# Fitting a nanobody to a streptococcal DNA alkylation repair enzyme

The site on this Streptococcus DNA alkylation repair enzyme mixes two kinds of chemistry. Its helices expose greasy leucines right beside charged side chains, with polar loops nearby. Covering a leucine is usually favorable, but stripping water from a charge is costly, and a binder here has to manage both at once.

Target sequence: MDLFLSLERKFKAASDKEVSKQQEAYLRHHFKCYGIKSPERRMLYKELIKAAKRQAKIDWQLLDKCWQSDYREYHHFVLDYLLAMSQFLTYNDCSRLEFYARHQQWWDSIDVLTKIFGNLSLKDDKVMNLLSEWSLDQDFWMRRLAIEHQLGFKEKTNTDILSLFILRNTGSQEFFINKAIGWALRDYSKYNKVWVKDFISNHCDELSTLSIREGSKYL

Starting nanobody: QVQLQESGGGLVQPGGSLRLSCAASGFTISTYETSWVRQAPGEGREWVSSIMRKGGLTYYADSVKGRFTIARDNVKNTLYLLMDSLKSDDTAVYYCARSPRSGPGNISWGQGTQVTVSS

Predicted starting complex, target first:
């Protein structure tokens, strides 16, 4: 059975032109969409992902083919698949995951890959060096990934890394970077408000007004 | 011509101490963020510690926090890593690195110095 053709048949059958127009506009016309809302889309490949989990084997050829598609539903399938299979990923997979992070870029894909790399960084200290290099990368999507990789870490957060990656990026004029800084601070403030309040106070001359506003929401 | 030259590596027993040095030339060390990164045989690189240009703020990986101290001597234009309570897991080639002054850019690397911790 060709799983790519099976997915394609399901996506085409579930497509909706009005939803496609809305989704494409939401994505600023960077991607084509069949027009399938997220709950339905996930149901279409639920059994495929469940089978992959039982086999404990990542079908990289399928994922690569899906990532090359013009249609965003394939990219979301890849991301949902990899997130579900996160326990089977290792440091040796990082070069393949980096390829995904550097292609088909928008906030919706980068932010899922952030979670995947965050999980990897807790498993293997070598992942941190990749993230450290990416926090200085020419590609701001890679810098965003690095800044955000500790989202949801709570007590596991390395505040030295959080500080370092943010401070490497405070001079950026890029909206997506300043928003990422704000989000990382806001998220950590749910666990440690005092630290975030002190960080913002100590670095207010360096942080953008957007980052301060977003990071202060729960202070 | 930016150059970073590490020294001070060697063989040490577990629990021992070493001081690594990184002599910088072609740039003023206090005007850049500088870091130590290590690589064990057959492994990828592992970030160890950084010192910021502004304020001299220091940051450490969890694996070395409390045992290692990064420091800088602006008169000698030299970065240091003071390593205490060394473990076999600390065995690696240690590299000095210079980050870009601000924003994105390329990292400049030294040649590395070998640290071996063995019983």

All structures and binding effects described here are computed, not measured. Each candidate is made from the current lead and compared with it. Swaps are always in the nanobody, and numbering runs sequentially along each chain, without an antibody scheme.

## M52I

With M52I in CDR2, predicted affinity is far lower. Methionine rests against target L167, while the isoleucine variant cannot be placed reliably. A branched side chain may fit poorly where a flexible one lay.

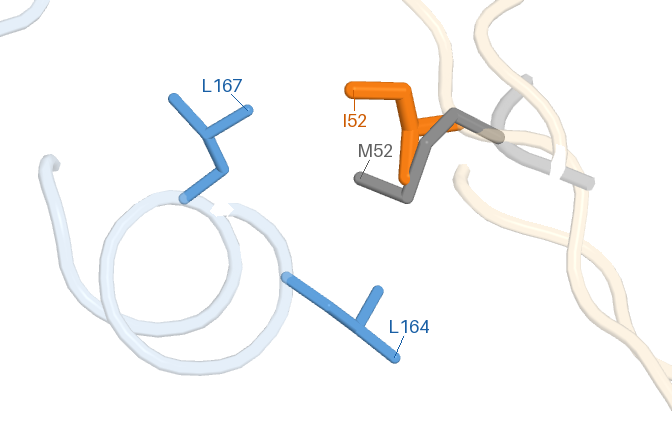
M52I near target L164 and L167, with the old side chain gray, the new one orange and target residues blue. The close-ups each come from a single predicted structure, whose polar contacts are dashed; some don't hold up in repeat predictions, and the text doesn't count them.

## E33R

E33R, in CDR1, makes a much poorer predicted binder. Glutamate forms a salt bridge with target R168. Arginine yields no dependable complex, plausibly because it sets two positive charges face to face.

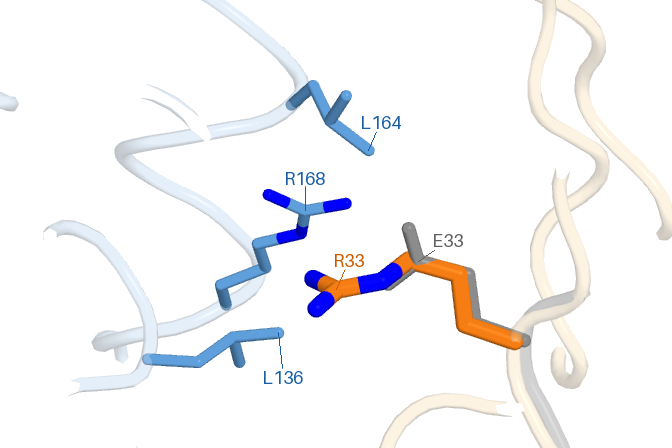
E33R laid onto the earlier design's pose, with target L136, L164 and R168.

## S99K

Predicted binding is sharply reduced by S99K in CDR3. Serine only grazes target L136 and R168. The variant's docking is uncertain, but a long, positive lysine seems ill suited to a spot between leucine and arginine.

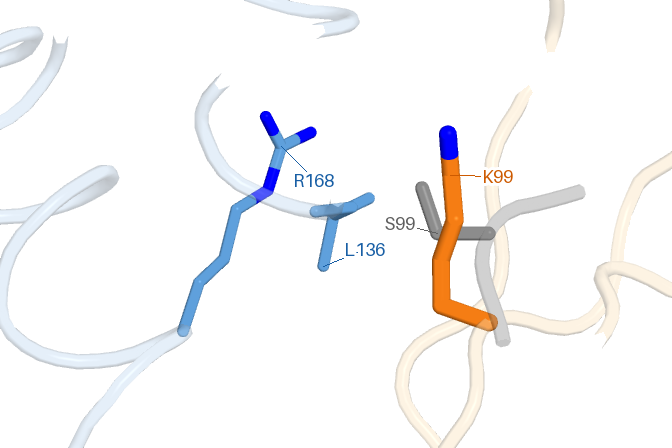
S99K beside target L136 and R168.

## I107W

The CDR3 swap I107W is predicted to be strongly deleterious. Isoleucine leans on target L136, and with tryptophan no clear binding mode emerges. The large ring may simply need too much room.

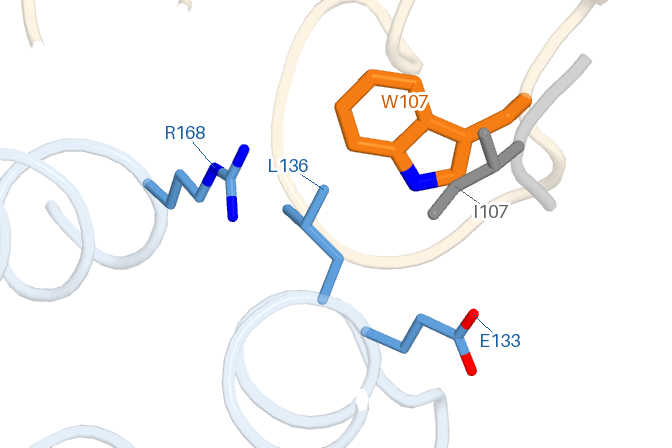
I107W with target E133, L136 and R168.

## Y59N/P104T

Predicted affinity decreases steeply with Y59N/P104T. The CDR2 tyrosine lies across target D160, S163 and L164, and the CDR3 proline meets target Q138. Both rings give way to small polar groups and the complex becomes uncertain, but neither swap can be blamed alone.

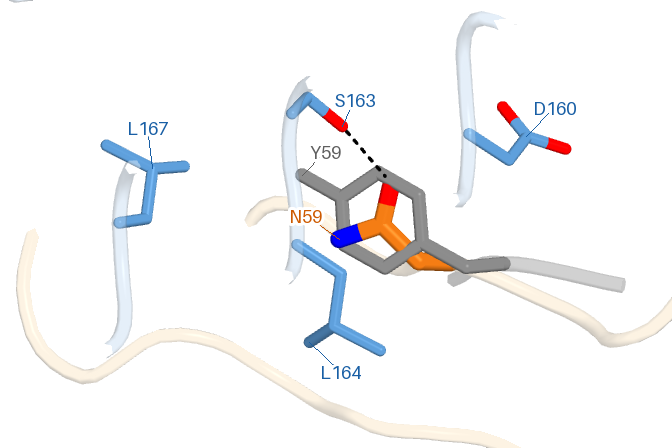
Y59N near target D160, S163, L164 and L167.

## Y59T/G105A

Pairing Y59T with G105A in CDR3 gives far lower predicted affinity. Threonine offers less surface than tyrosine to the helix around target L164, while alanine restricts a glycine that skims target L136 and Q138. Either could matter, and there is no reliable structure to consult.

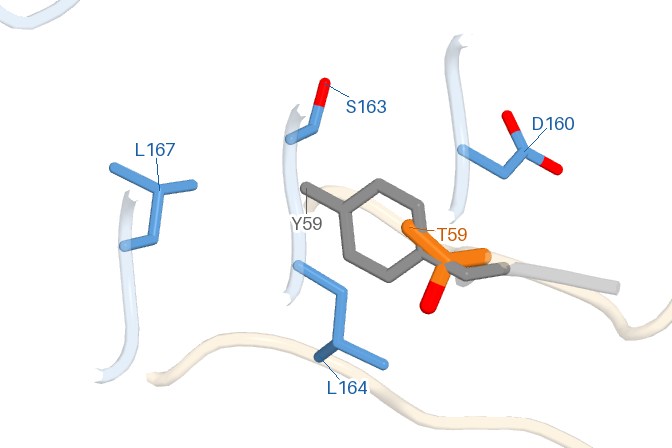
Y59T near target D160, S163, L164 and L167.

## P100I

P100I in CDR3 produces a poorer predicted binder. Proline sits against target L136, and the variant's contacts cannot be assigned. Since isoleucine is also hydrophobic, the loss may reflect proline's hold on loop shape.

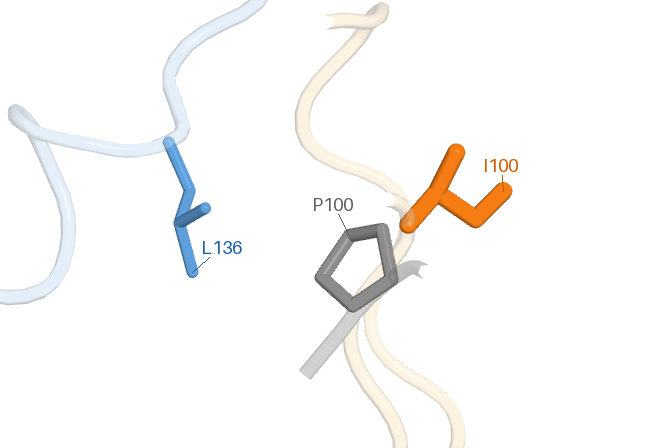
P100I beside target L136.

## M52I/S99L

Predicted binding is reduced with M52I/S99L. The swaps replace the methionine on target L167 and the serine near target L136, leaving no trustworthy pose. The drop is milder than with M52I alone, hinting that a hydrophobic residue at 99 partly compensates.

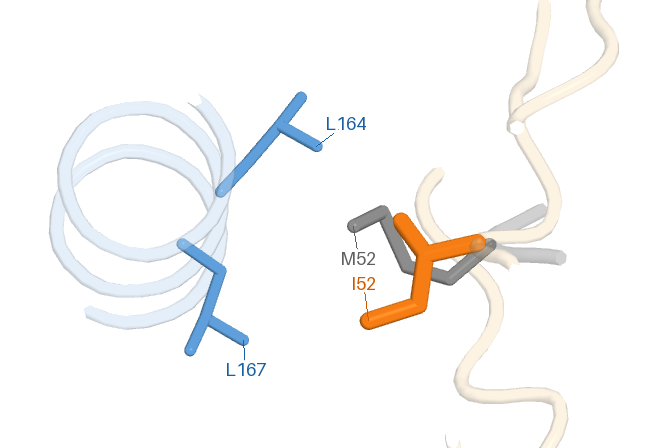
M52I, one swap of the pair, with target L164 and L167.

## E33D

With E33D, predicted affinity decreases greatly. Aspartate keeps the charge that pairs with target R168 but is one carbon shorter, and the nanobody finds no settled position. The salt bridge probably needs reach as well as charge.

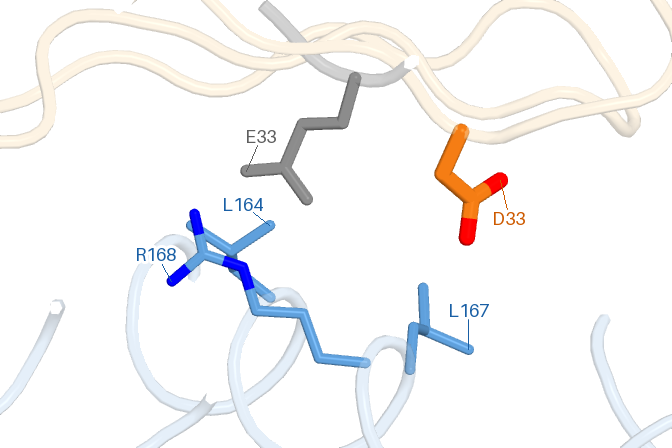
E33D with target L164, L167 and R168.

## Y59R

Y59R is a much poorer predicted binder. Arginine could in principle pair with target D160, but no convincing complex forms. Losing tyrosine's nonpolar face against target L164 is a likely cost.

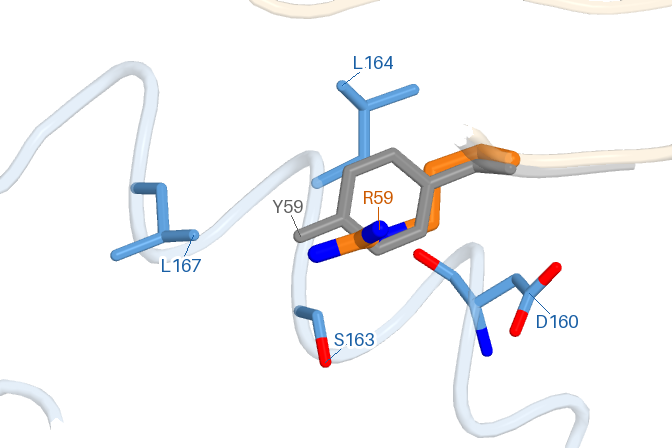
Y59R laid onto the earlier design's pose, with target D160, S163, L164 and L167.

## S99V

Predicted affinity increases with S99V, which replaces the starting design as the current lead. Where serine hardly reached target L136, valine nestles against it, suggesting that a compact hydrophobe fills a gap. Elsewhere, nanobody K54 gains a contact with target E206.

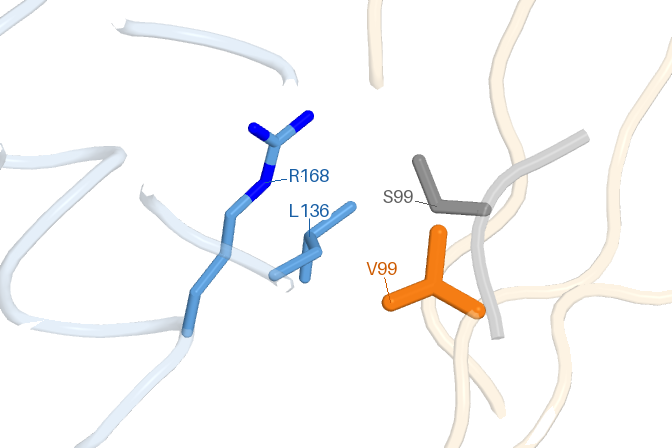
S99V beside target L136 and R168.

## G105P

G105P is predicted to be neutral and is not carried forward. In the current lead, glycine just brushes target Q138. Proline contacts target L136 and D137, and nanobody Y59 gains a hydrogen bond to target S163. Why these additions bring no benefit is unclear.

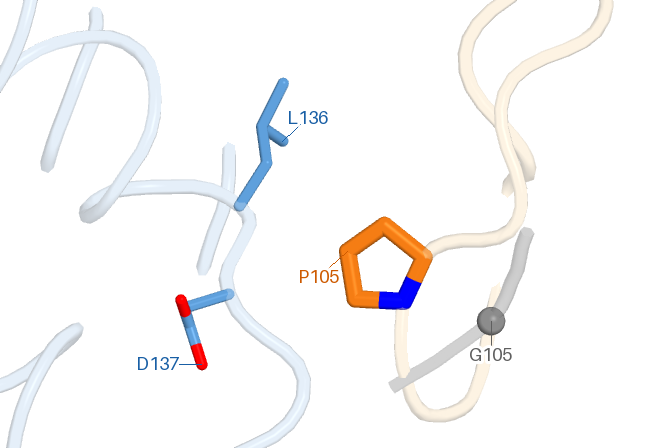
G105P with target L136 and D137.

## E33K

Predicted binding is heavily reduced by E33K. It removes the acidic partner of target R168, and the pose becomes unreliable. As with arginine, repulsion between like charges is the probable cause.

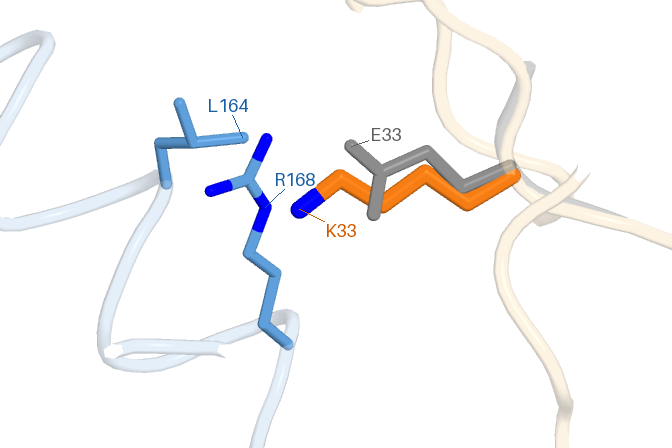
E33K laid onto the earlier design's pose, with target L164 and R168.

## Y59I

Y59I leaves predicted binding essentially unchanged, so the current lead keeps its tyrosine. Isoleucine loses touch with target S163 but still covers D160 and L164. Set beside the polar replacements, which were tried before S99V, this suggests that hydrophobic surface matters more here than the ring or its hydroxyl.

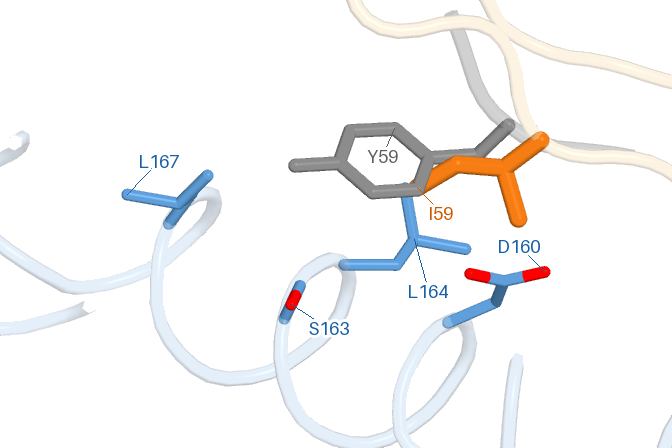
Y59I near target D160, S163, L164 and L167.

## M52W

Predicted affinity is much lower with M52W. The methionine beside target L167 becomes a rigid double ring, and no dependable placement results. Together with M52I, this points to a need for a slim, flexible chain.

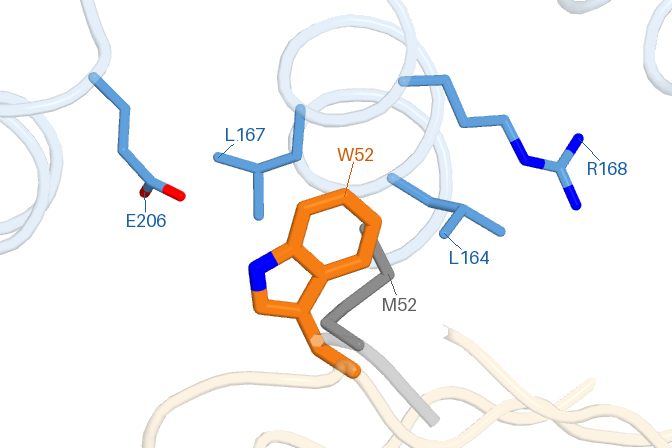
M52W with target L164, L167, R168 and E206.

## S102G/P104S

The CDR3 pair S102G/P104S is predicted to be beneficial, and both swaps join S99V in the current lead. Serine 102 rested on target G171, whereas glycine lightly touches target R143, R168, T170 and S172. Position 104 gives up target Q138 and finds no steady partner.

Elsewhere, nanobody R45 gains a salt bridge to target E133, and nanobody Y59 a hydrogen bond to target S163. A more flexible loop may let the whole binder settle differently, though the two swaps' contributions cannot be separated.

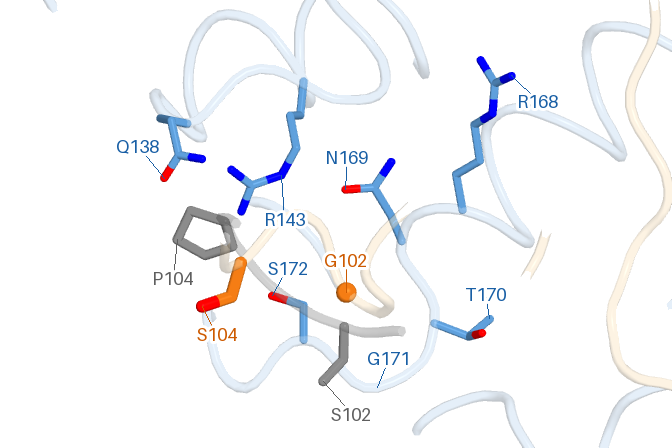
S102G/P104S with target Q138, R143 and the stretch from R168 to S172.

## I107V

Predicted binding is improved by I107V, which is carried forward. Valine, one carbon smaller, retains only a glancing contact with target L136, while nanobody R101 gains a salt bridge to target E206. The nanobody also loses the links from its R45, M52 and Y59 to target E133, L167 and S163, respectively a salt bridge, a packing contact and a hydrogen bond. Less bulk may permit a favorable shift, consistent with the tryptophan result, but the contacts alone do not explain the gain.

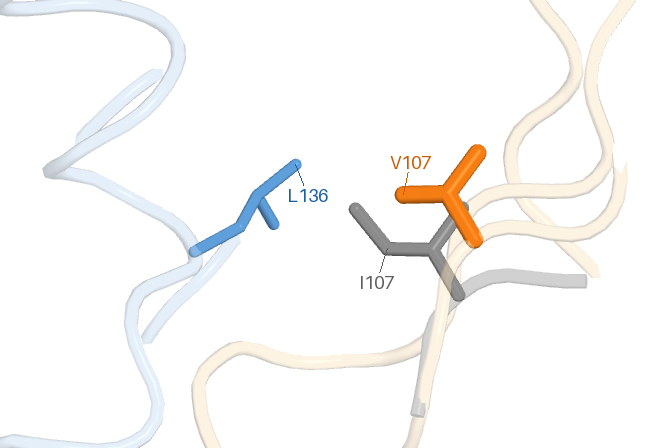
I107V beside target L136.

## K54H

K54H in CDR2 lowers predicted affinity, and the current lead stands. Lysine forms a salt bridge with target D205 and lies against E206. Histidine instead touches target L167 and hydrogen bonds to E206.

CDR3 rearranges too. Nanobody R101 loses its bonds to target E206 and the T170 backbone, and the backbone bond to target R168 passes from nanobody G102 to G103. New hydrogen bonds to target S163 and R143 apparently do not repay the lost salt bridges. Mostly neutral histidine seems a weaker match for this acidic patch.

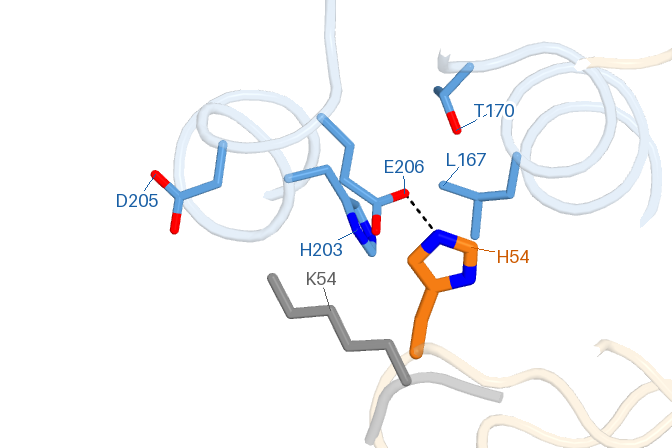
K54H with target L167, T170, H203, D205 and E206.

## What this target wants

The best design overall carries S99V/S102G/P104S/I107V. Its predicted affinity is far higher than the starting nanobody's, and its interface is modelled with confidence.

Final sequence: QVQLQESGGGLVQPGGSLRLSCAASGFTISTYETSWVRQAPGEGREWVSSIMRKGGLTYYADSVKGRFTIARDNVKNTLYLLMDSLKSDDTAVYYCARVPRGGSGNVSWGQGTQVTVSS

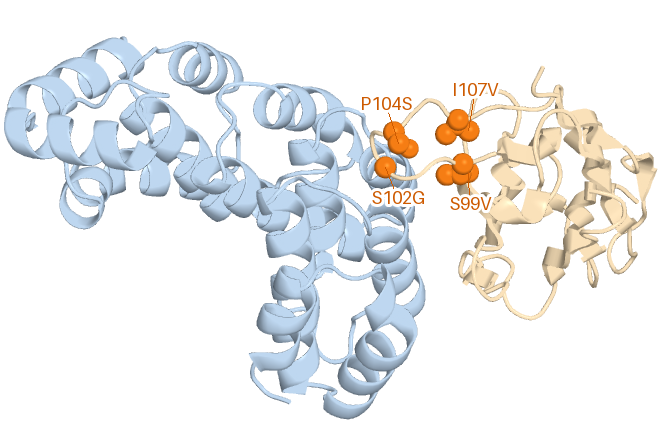
The final complex, with the target pale blue, the nanobody pale orange and side chains that differ from the start as orange spheres.

The predictions favor well-sized hydrophobic cover for the target's leucines. Nanobody W47, M52 and Y59 gather around target L164, and nanobody V99 meets target L136. Methionine does best among the residues tried at 52, while 59 accepts tyrosine or isoleucine.

Around that core, they favor complementary charges, especially glutamate at 33 for target R168 and lysine at 54 for target D205. Nanobody R53 and R101 also pair with target E206, and nanobody K65 with target D160, though no swap tests them.

In CDR3, the predictions favor small residues: valine at 107, and glycine at 102 together with serine at 104, in a loop whose backbone hydrogen bonds to target L136, Q138 and R168. They argue against positive charge at 33, 59 or 99, a shorter acid at 33, branching at 52, tryptophan at 52 or 107, histidine at 54, and trading the proline at 100 for isoleucine.